Student: The target is a heavy-metal-binding protein from Hydrogenivirga: MRITTATLLLVLTTFLGISSAQEKFIVSFGDGGFKSYELIDSTCYVYTVKYPKEEKRLPKIMNDLIVSSAINAQRQYSKKGNALINMRISWQIAGKELIIYQVCGDVVRRK
The starting nanobody, numbered sequentially rather than by an antibody scheme, is: EVQLVESGGGLVQPGGSLRLSCAASGRTDSVGAMGWYRQAPGKGRELVAGISVLSGSTGYADSVKGRFTISRDNAKNTLYLQMNSLRPEDTAVYYCAFGDIDFISDYPQLYDYWGQGTLVTVSS

This is the structural model for those sequences.
Amino acid sequence: MRITTATLLLVLTTFLGISSAQEKFIVSFGDGGFKSYELIDSTCYVYTVKYPKEEKRLPKIMNDLIVSSAINAQRQYSKKGNALINMRISWQIAGKELIIYQVCGDVVRRK
Amino acid sequence: EVQLVESGGGLVQPGGSLRLSCAASGRTDSVGAMGWYRQAPGKGRELVAGISVLSGSTGYADSVKGRFTISRDNAKNTLYLQMNSLRPEDTAVYYCAFGDIDFISDYPQLYDYWGQGTLVTVSS
């Protein structure tokens, strides 16, 4: 498998955590590789997480933030957009036990 | 570590009521999302209701809105599902779940901790 520059998470069915049938909603940290697209919006989602007791859980939490943001964007924009691209994650520690994550990206309609 | 133990399932007639409980232990007491999922025979696991631990915001599947109520007792760290006006279609194993992200979702892979399940049968 040699597709490495963008993680394409294809959400195709309602039983994978998306409850409505729709065209593929694609997510990417890069520009998606589309021929052309229309910018619909730039958006951010914020998540508060308790710092895990076992730090090995941090990679799973990071993946869950990406998935949650894809679902958020799909729910909010699926009538206008079909991809969330240029995804960016930032975070900061709040006190001793909390991490505040921000996941931002550009909602586009690929053509 | 998070542990979840459900109780309150049983046999009930259509139109009846049941209250499910989920005793939680571990780090479920400050942030994250909790929820009730169900799995009918031959079907996938579906979200019934969820609640944000921090904000108390709730979400419901369309099929149960107005009939089911999710709530959480913070002091007891216990999640409840009040099920009213039960229908045969509500027959399933009901699971309590917890995820570290404060996001209510019909995507079970976001939840890493699950109870053993409690059977609800709505019959006759």

Tutor: Every structure and outcome here is a computed prediction, not a laboratory measurement.

Student: The first trial is D to V at binder position 102, in CDR3, where the aspartate grazes target T48. What happens?

Tutor: Predicted affinity falls sharply, and no reliable pose emerges. So faint a contact doesn't explain the loss.

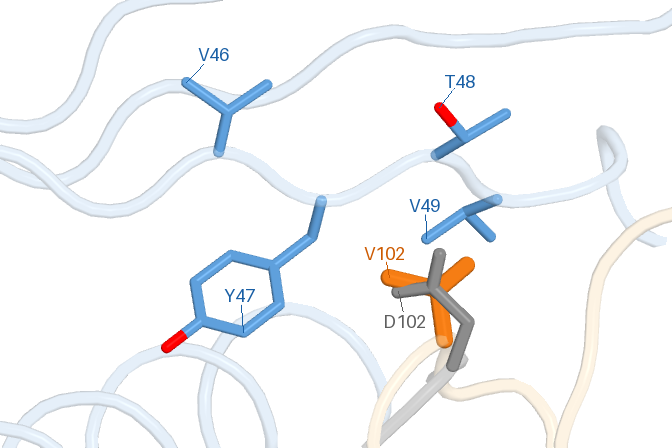
D to V at position 102, overlaid on the earlier pose near target V46 to V49, with the old side chain gray, the new one orange and target residues blue. The close-ups each come from a single predicted structure, whose polar contacts are dashed; a bond that most other predictions lack is treated as absent in the text.

Student: What about Y to W at position 113, a CDR3 residue that brushes target R57?

Tutor: Predicted affinity rises, and this becomes the working design. Tryptophan packs against R57, probably because its broader ring offers the arginine more surface.

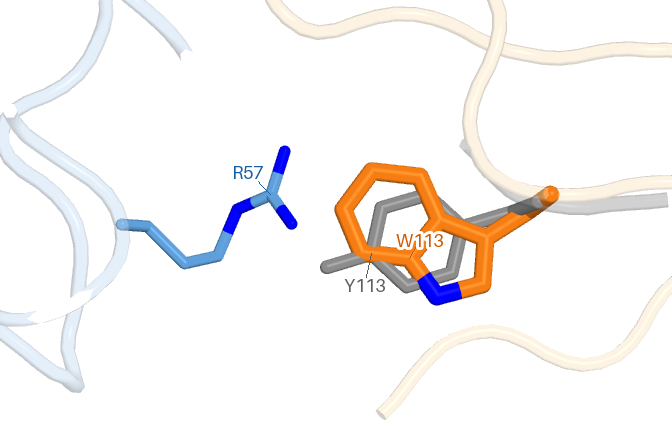
Y to W at position 113, beside target R57.

Student: And D to H at position 106 in CDR3? The aspartate only skims target R75.

Tutor: Predicted affinity falls, so the replacement is dropped. Histidine skims R75 too, leaving the cause unclear.

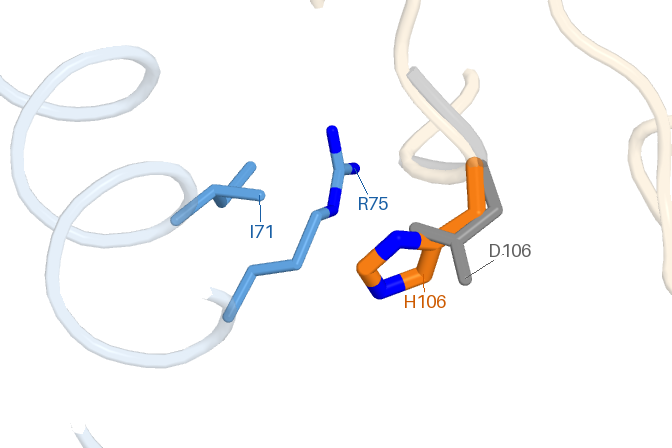
D to H at position 106, near target I71 and R75.

Student: Suppose D to H at position 106, still by R75, comes with I to T at position 101, which lies against target Y47, D64 and L65?

Tutor: Together they raise predicted affinity, and both enter the working design. The pose shifts. Binder T101 packs on Y47 and V49 in the target's strand, while binder H106 packs on N72 and R75 in its helix and makes a backbone hydrogen bond to N72.

Binder D102 now hydrogen-bonds to target T48, backbone to backbone, and binder V31 moves from target V49 and K50 to T48. Less favorably, binder D100 loses its salt bridge to target R57, and binder R27 nears the like charge of target K50. Since histidine alone lowers predicted affinity, the smaller threonine may let the loop settle where histidine is useful, though threonine alone is untested.

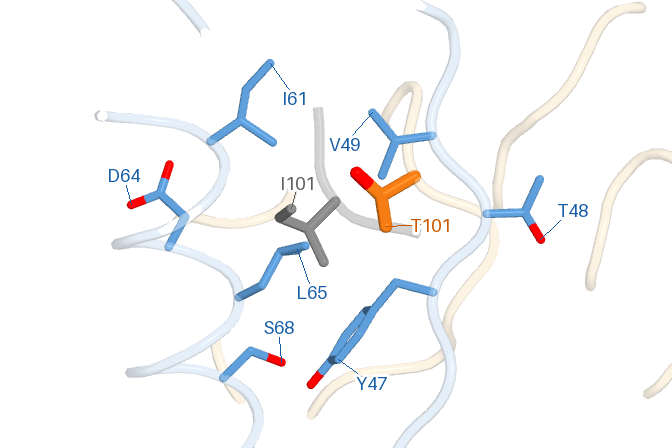
I to T at position 101, with target Y47, V49, D64 and L65.

Student: Binder F103 now rests on target Y45, Y47 and N72. How does F to N at position 103 fare?

Tutor: Predicted affinity falls. Asparagine keeps Y47 and hydrogen-bonds to the backbone of target V46, but loses Y45 and N72. The new bond apparently cannot make up for the ring's packing.

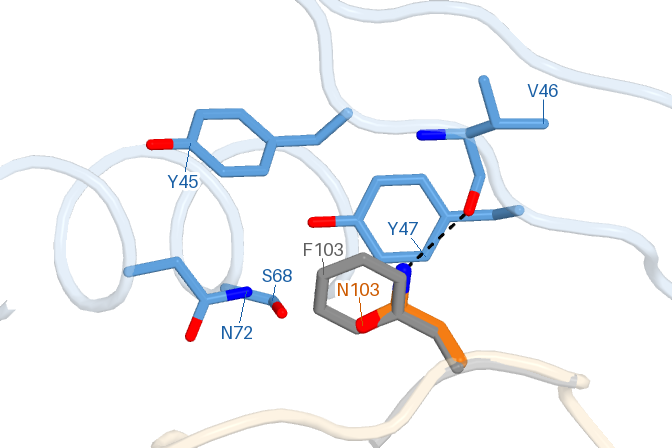
F to N at position 103, among target Y45, V46, Y47 and N72.

Student: Next come D to S at position 102, whose backbone bonds to target T48, and L to A at position 110, which lightly touches target Y47, D64, L65 and S68.

Tutor: The pair brings a steep fall in predicted affinity, with no dependable pose. Neither replacement is tested alone, so the blame cannot be assigned.

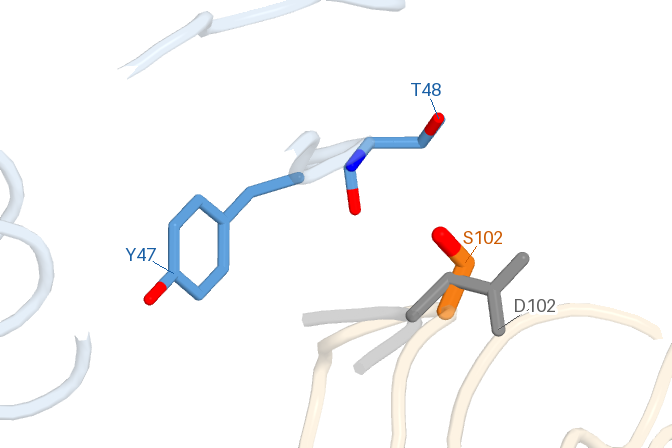
D to S at position 102, overlaid on the earlier pose by target Y47 and T48.

Student: What of H to I at position 106, where histidine holds target N72 and R75?

Tutor: Predicted affinity falls a long way, and the binder has no convincing placement. A branched side chain may fit that helix surface less well than a flat ring.

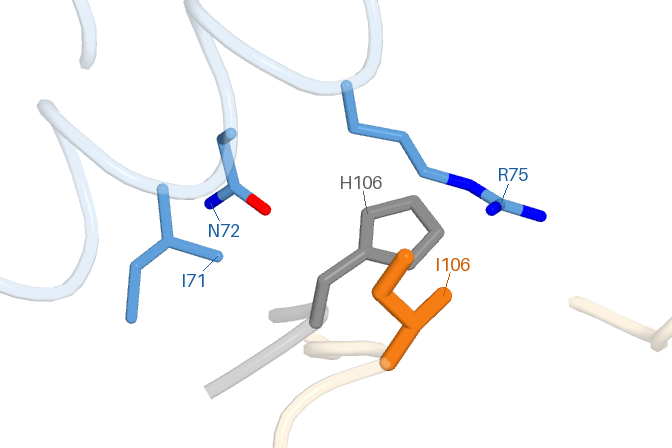
H to I at position 106, near target I71, N72 and R75.

Student: Another trial combines F to L at position 103 with Y to Q at position 107. The phenylalanine meets target Y45, Y47 and N72, and the tyrosine covers target D64, V67, S68 and I71.

Tutor: There is a large fall in predicted affinity, and the pose is uncertain. Removing both aromatic rings probably costs too much packing, but their shares can't be separated.

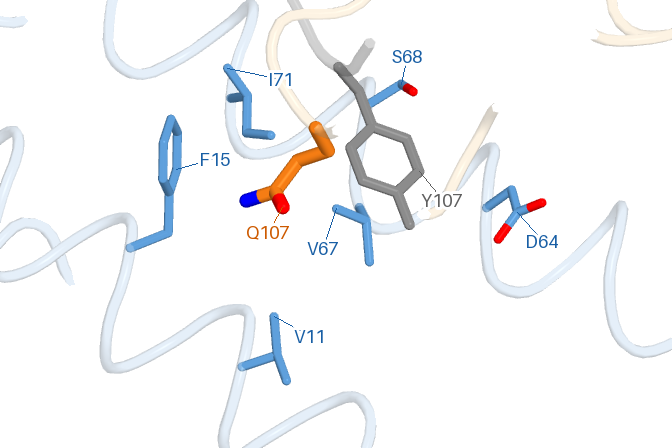
Y to Q at position 107, with target D64, V67, S68 and I71.

Student: How about F to Y at position 103, against the same target Y45, Y47 and N72?

Tutor: Predicted affinity falls. The ring keeps both target tyrosines but loses N72, although binder H106 gains a hydrogen bond to target R75. Perhaps the added hydroxyl disturbs the fit between strand and helix.

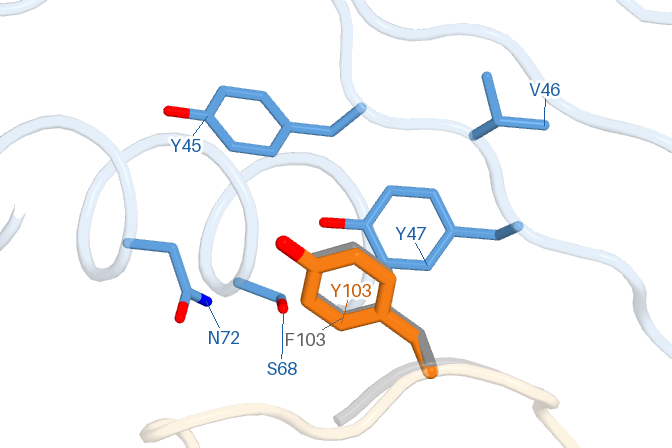
F to Y at position 103, among target Y45, Y47 and N72.

Student: And Y to R at position 107, where the ring lies along target D64, V67, S68 and I71?

Tutor: Predicted affinity falls heavily, with no trustworthy pose. Arginine could in principle pair with D64, but it is probably a poor cover for the hydrophobic V67 and I71.

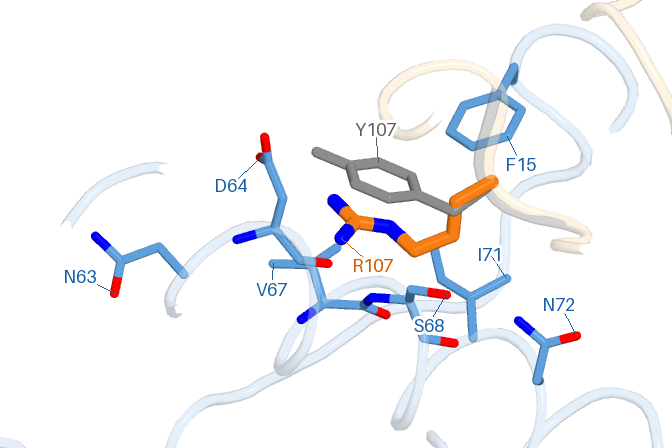
Y to R at position 107, overlaid on the earlier pose along target D64, V67, S68 and I71.

Student: What does H to E at position 106 do, given histidine's contacts with target N72 and R75?

Tutor: It sends predicted affinity sharply down and leaves the pose unresolved. An opposite charge near R75 is evidently not enough, and ring packing may matter more.

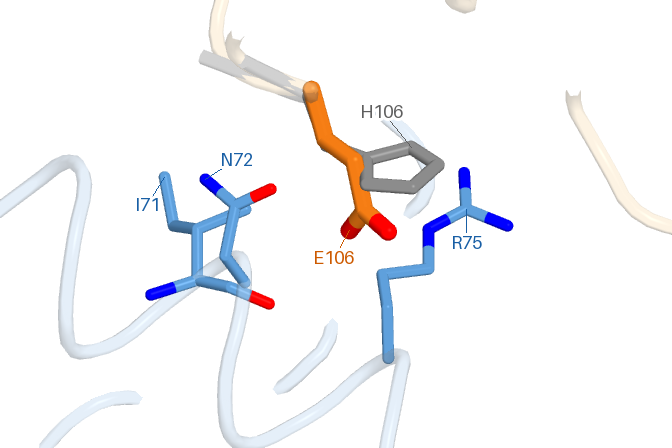
H to E at position 106, overlaid on the earlier pose by target N72 and R75.

Student: Then Y to W at position 107, on that helix patch from target D64 to I71?

Tutor: Predicted affinity falls steeply. Tryptophan packs on the same residues as tyrosine, so the contacts give no explanation. Being aromatic does not seem sufficient here.

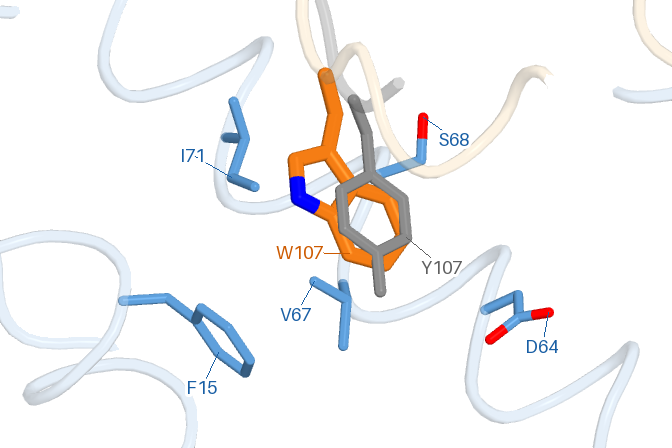
Y to W at position 107, against target D64, V67, S68 and I71.

Student: What about H to Y at position 106, again at target N72 and R75?

Tutor: Predicted affinity holds about level, and the working design keeps histidine. Tyrosine preserves the packing and the backbone bond to N72, while binder V31 regains target K50. This supports the idea that a flat ring suits the spot.

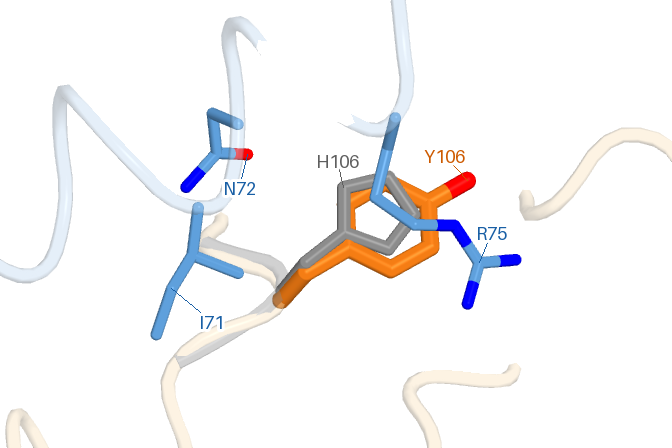
H to Y at position 106, beside target N72 and R75.

Student: And Y to V at position 107, replacing the ring on target D64, V67, S68 and I71?

Tutor: The fall in predicted affinity is large, and no clear pose forms. Valine is hydrophobic but probably too short to span the patch. Taken together, the variants suggest that tyrosine's particular shape matters.

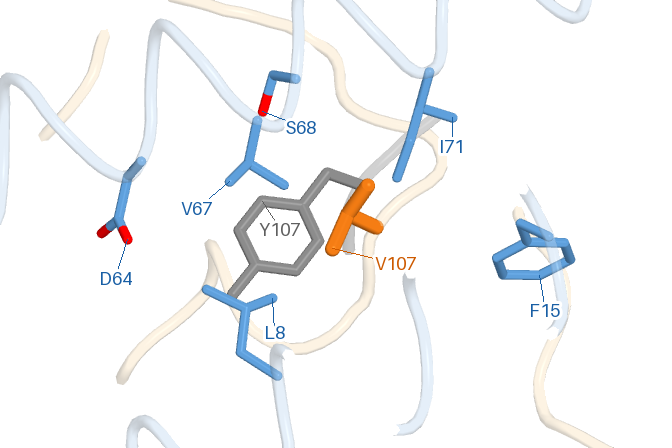
Y to V at position 107, near target D64, V67, S68 and I71.

Student: Binder L110 just reaches target Y47, D64, L65 and S68. What follows from L to R at position 110?

Tutor: Predicted affinity falls markedly, without a credible pose. A long, charged side chain may not fit this partly hydrophobic space, though leucine's light contacts leave that uncertain.

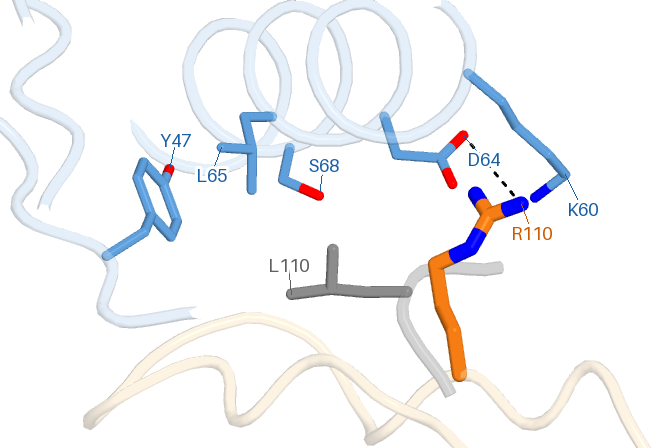
L to R at position 110, with target Y47, D64, L65 and S68.

Student: How does Q to G at position 109 go? That CDR3 glutamine hardly touches target D64.

Tutor: Predicted affinity rises, and glycine joins the working design. Its own contact stays faint, but binder H106 gains a hydrogen bond to target R75, and binder R27 is no longer close to target K50. Glycine's flexibility may help the loop settle.

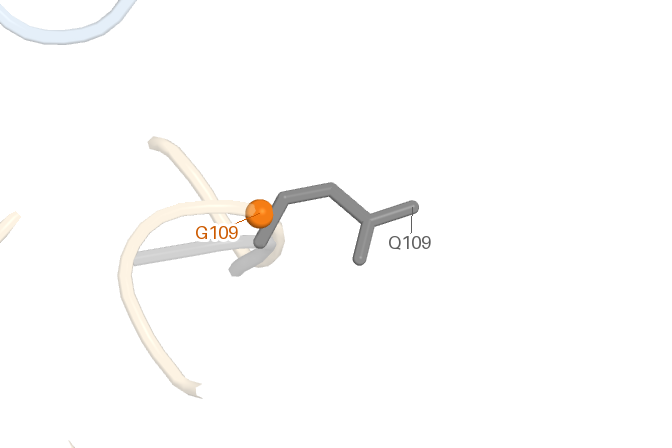
Q to G at position 109, with no target residue close enough to draw.

Student: And V to D at position 31 in CDR1, where valine packs on target T48 and L98?

Tutor: Predicted affinity falls sharply. Aspartate loses T48 and scarcely reaches L98, likely because a charged group suits that nonpolar contact poorly.

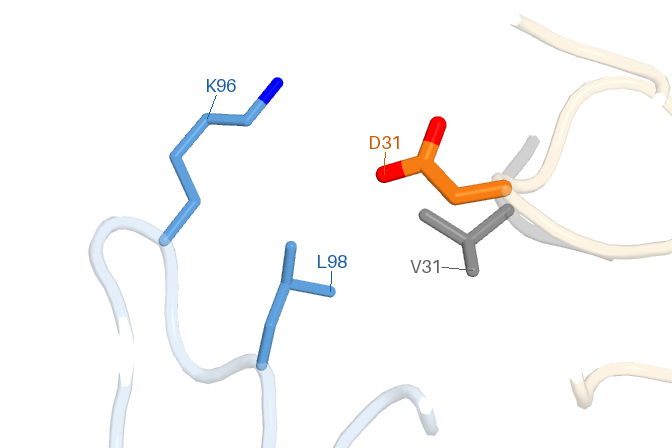
V to D at position 31, near target K96 and L98, with the old binder overlaid on the new pose.

Student: Which design comes out best?

Tutor: The one carrying I to T at position 101, D to H at position 106, Q to G at position 109 and Y to W at position 113. Its predicted affinity is far above the start's, and its interface is modelled with confidence: EVQLVESGGGLVQPGGSLRLSCAASGRTDSVGAMGWYRQAPGKGRELVAGISVLSGSTGYADSVKGRFTISRDNAKNTLYLQMNSLRPEDTAVYYCAFGDTDFISHYPGLYDWWGQGTLVTVSS

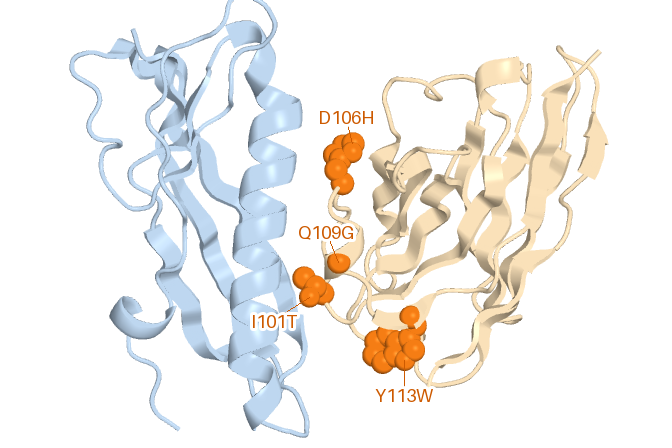
The final complex, target pale blue and binder pale orange, with side chains that differ from the start as orange spheres.

Student: So what does this target want from a binder?

Tutor: The predictions favor a CDR3 that spans its strand and helix. On the strand side, that means nonpolar binder V31, small T101, D102 with its backbone bonded to target T48, and F103 against target Y45 and Y47. On the helix side, binder S105 hydrogen-bonds to target S68 and N72, histidine or tyrosine at 106 meets N72 and R75, Y107 covers D64 through I71, and L110 rests on D64. Binder G109 and W113 also help, though neither is a main contact in the final pose.

The predictions argue against replacing binder D102, F103 or Y107, even with a similar ring at the latter two. They also disfavor aspartate at 31, arginine at 110, and trading the ring at 106 for a branched or acidic side chain once T101 is in place.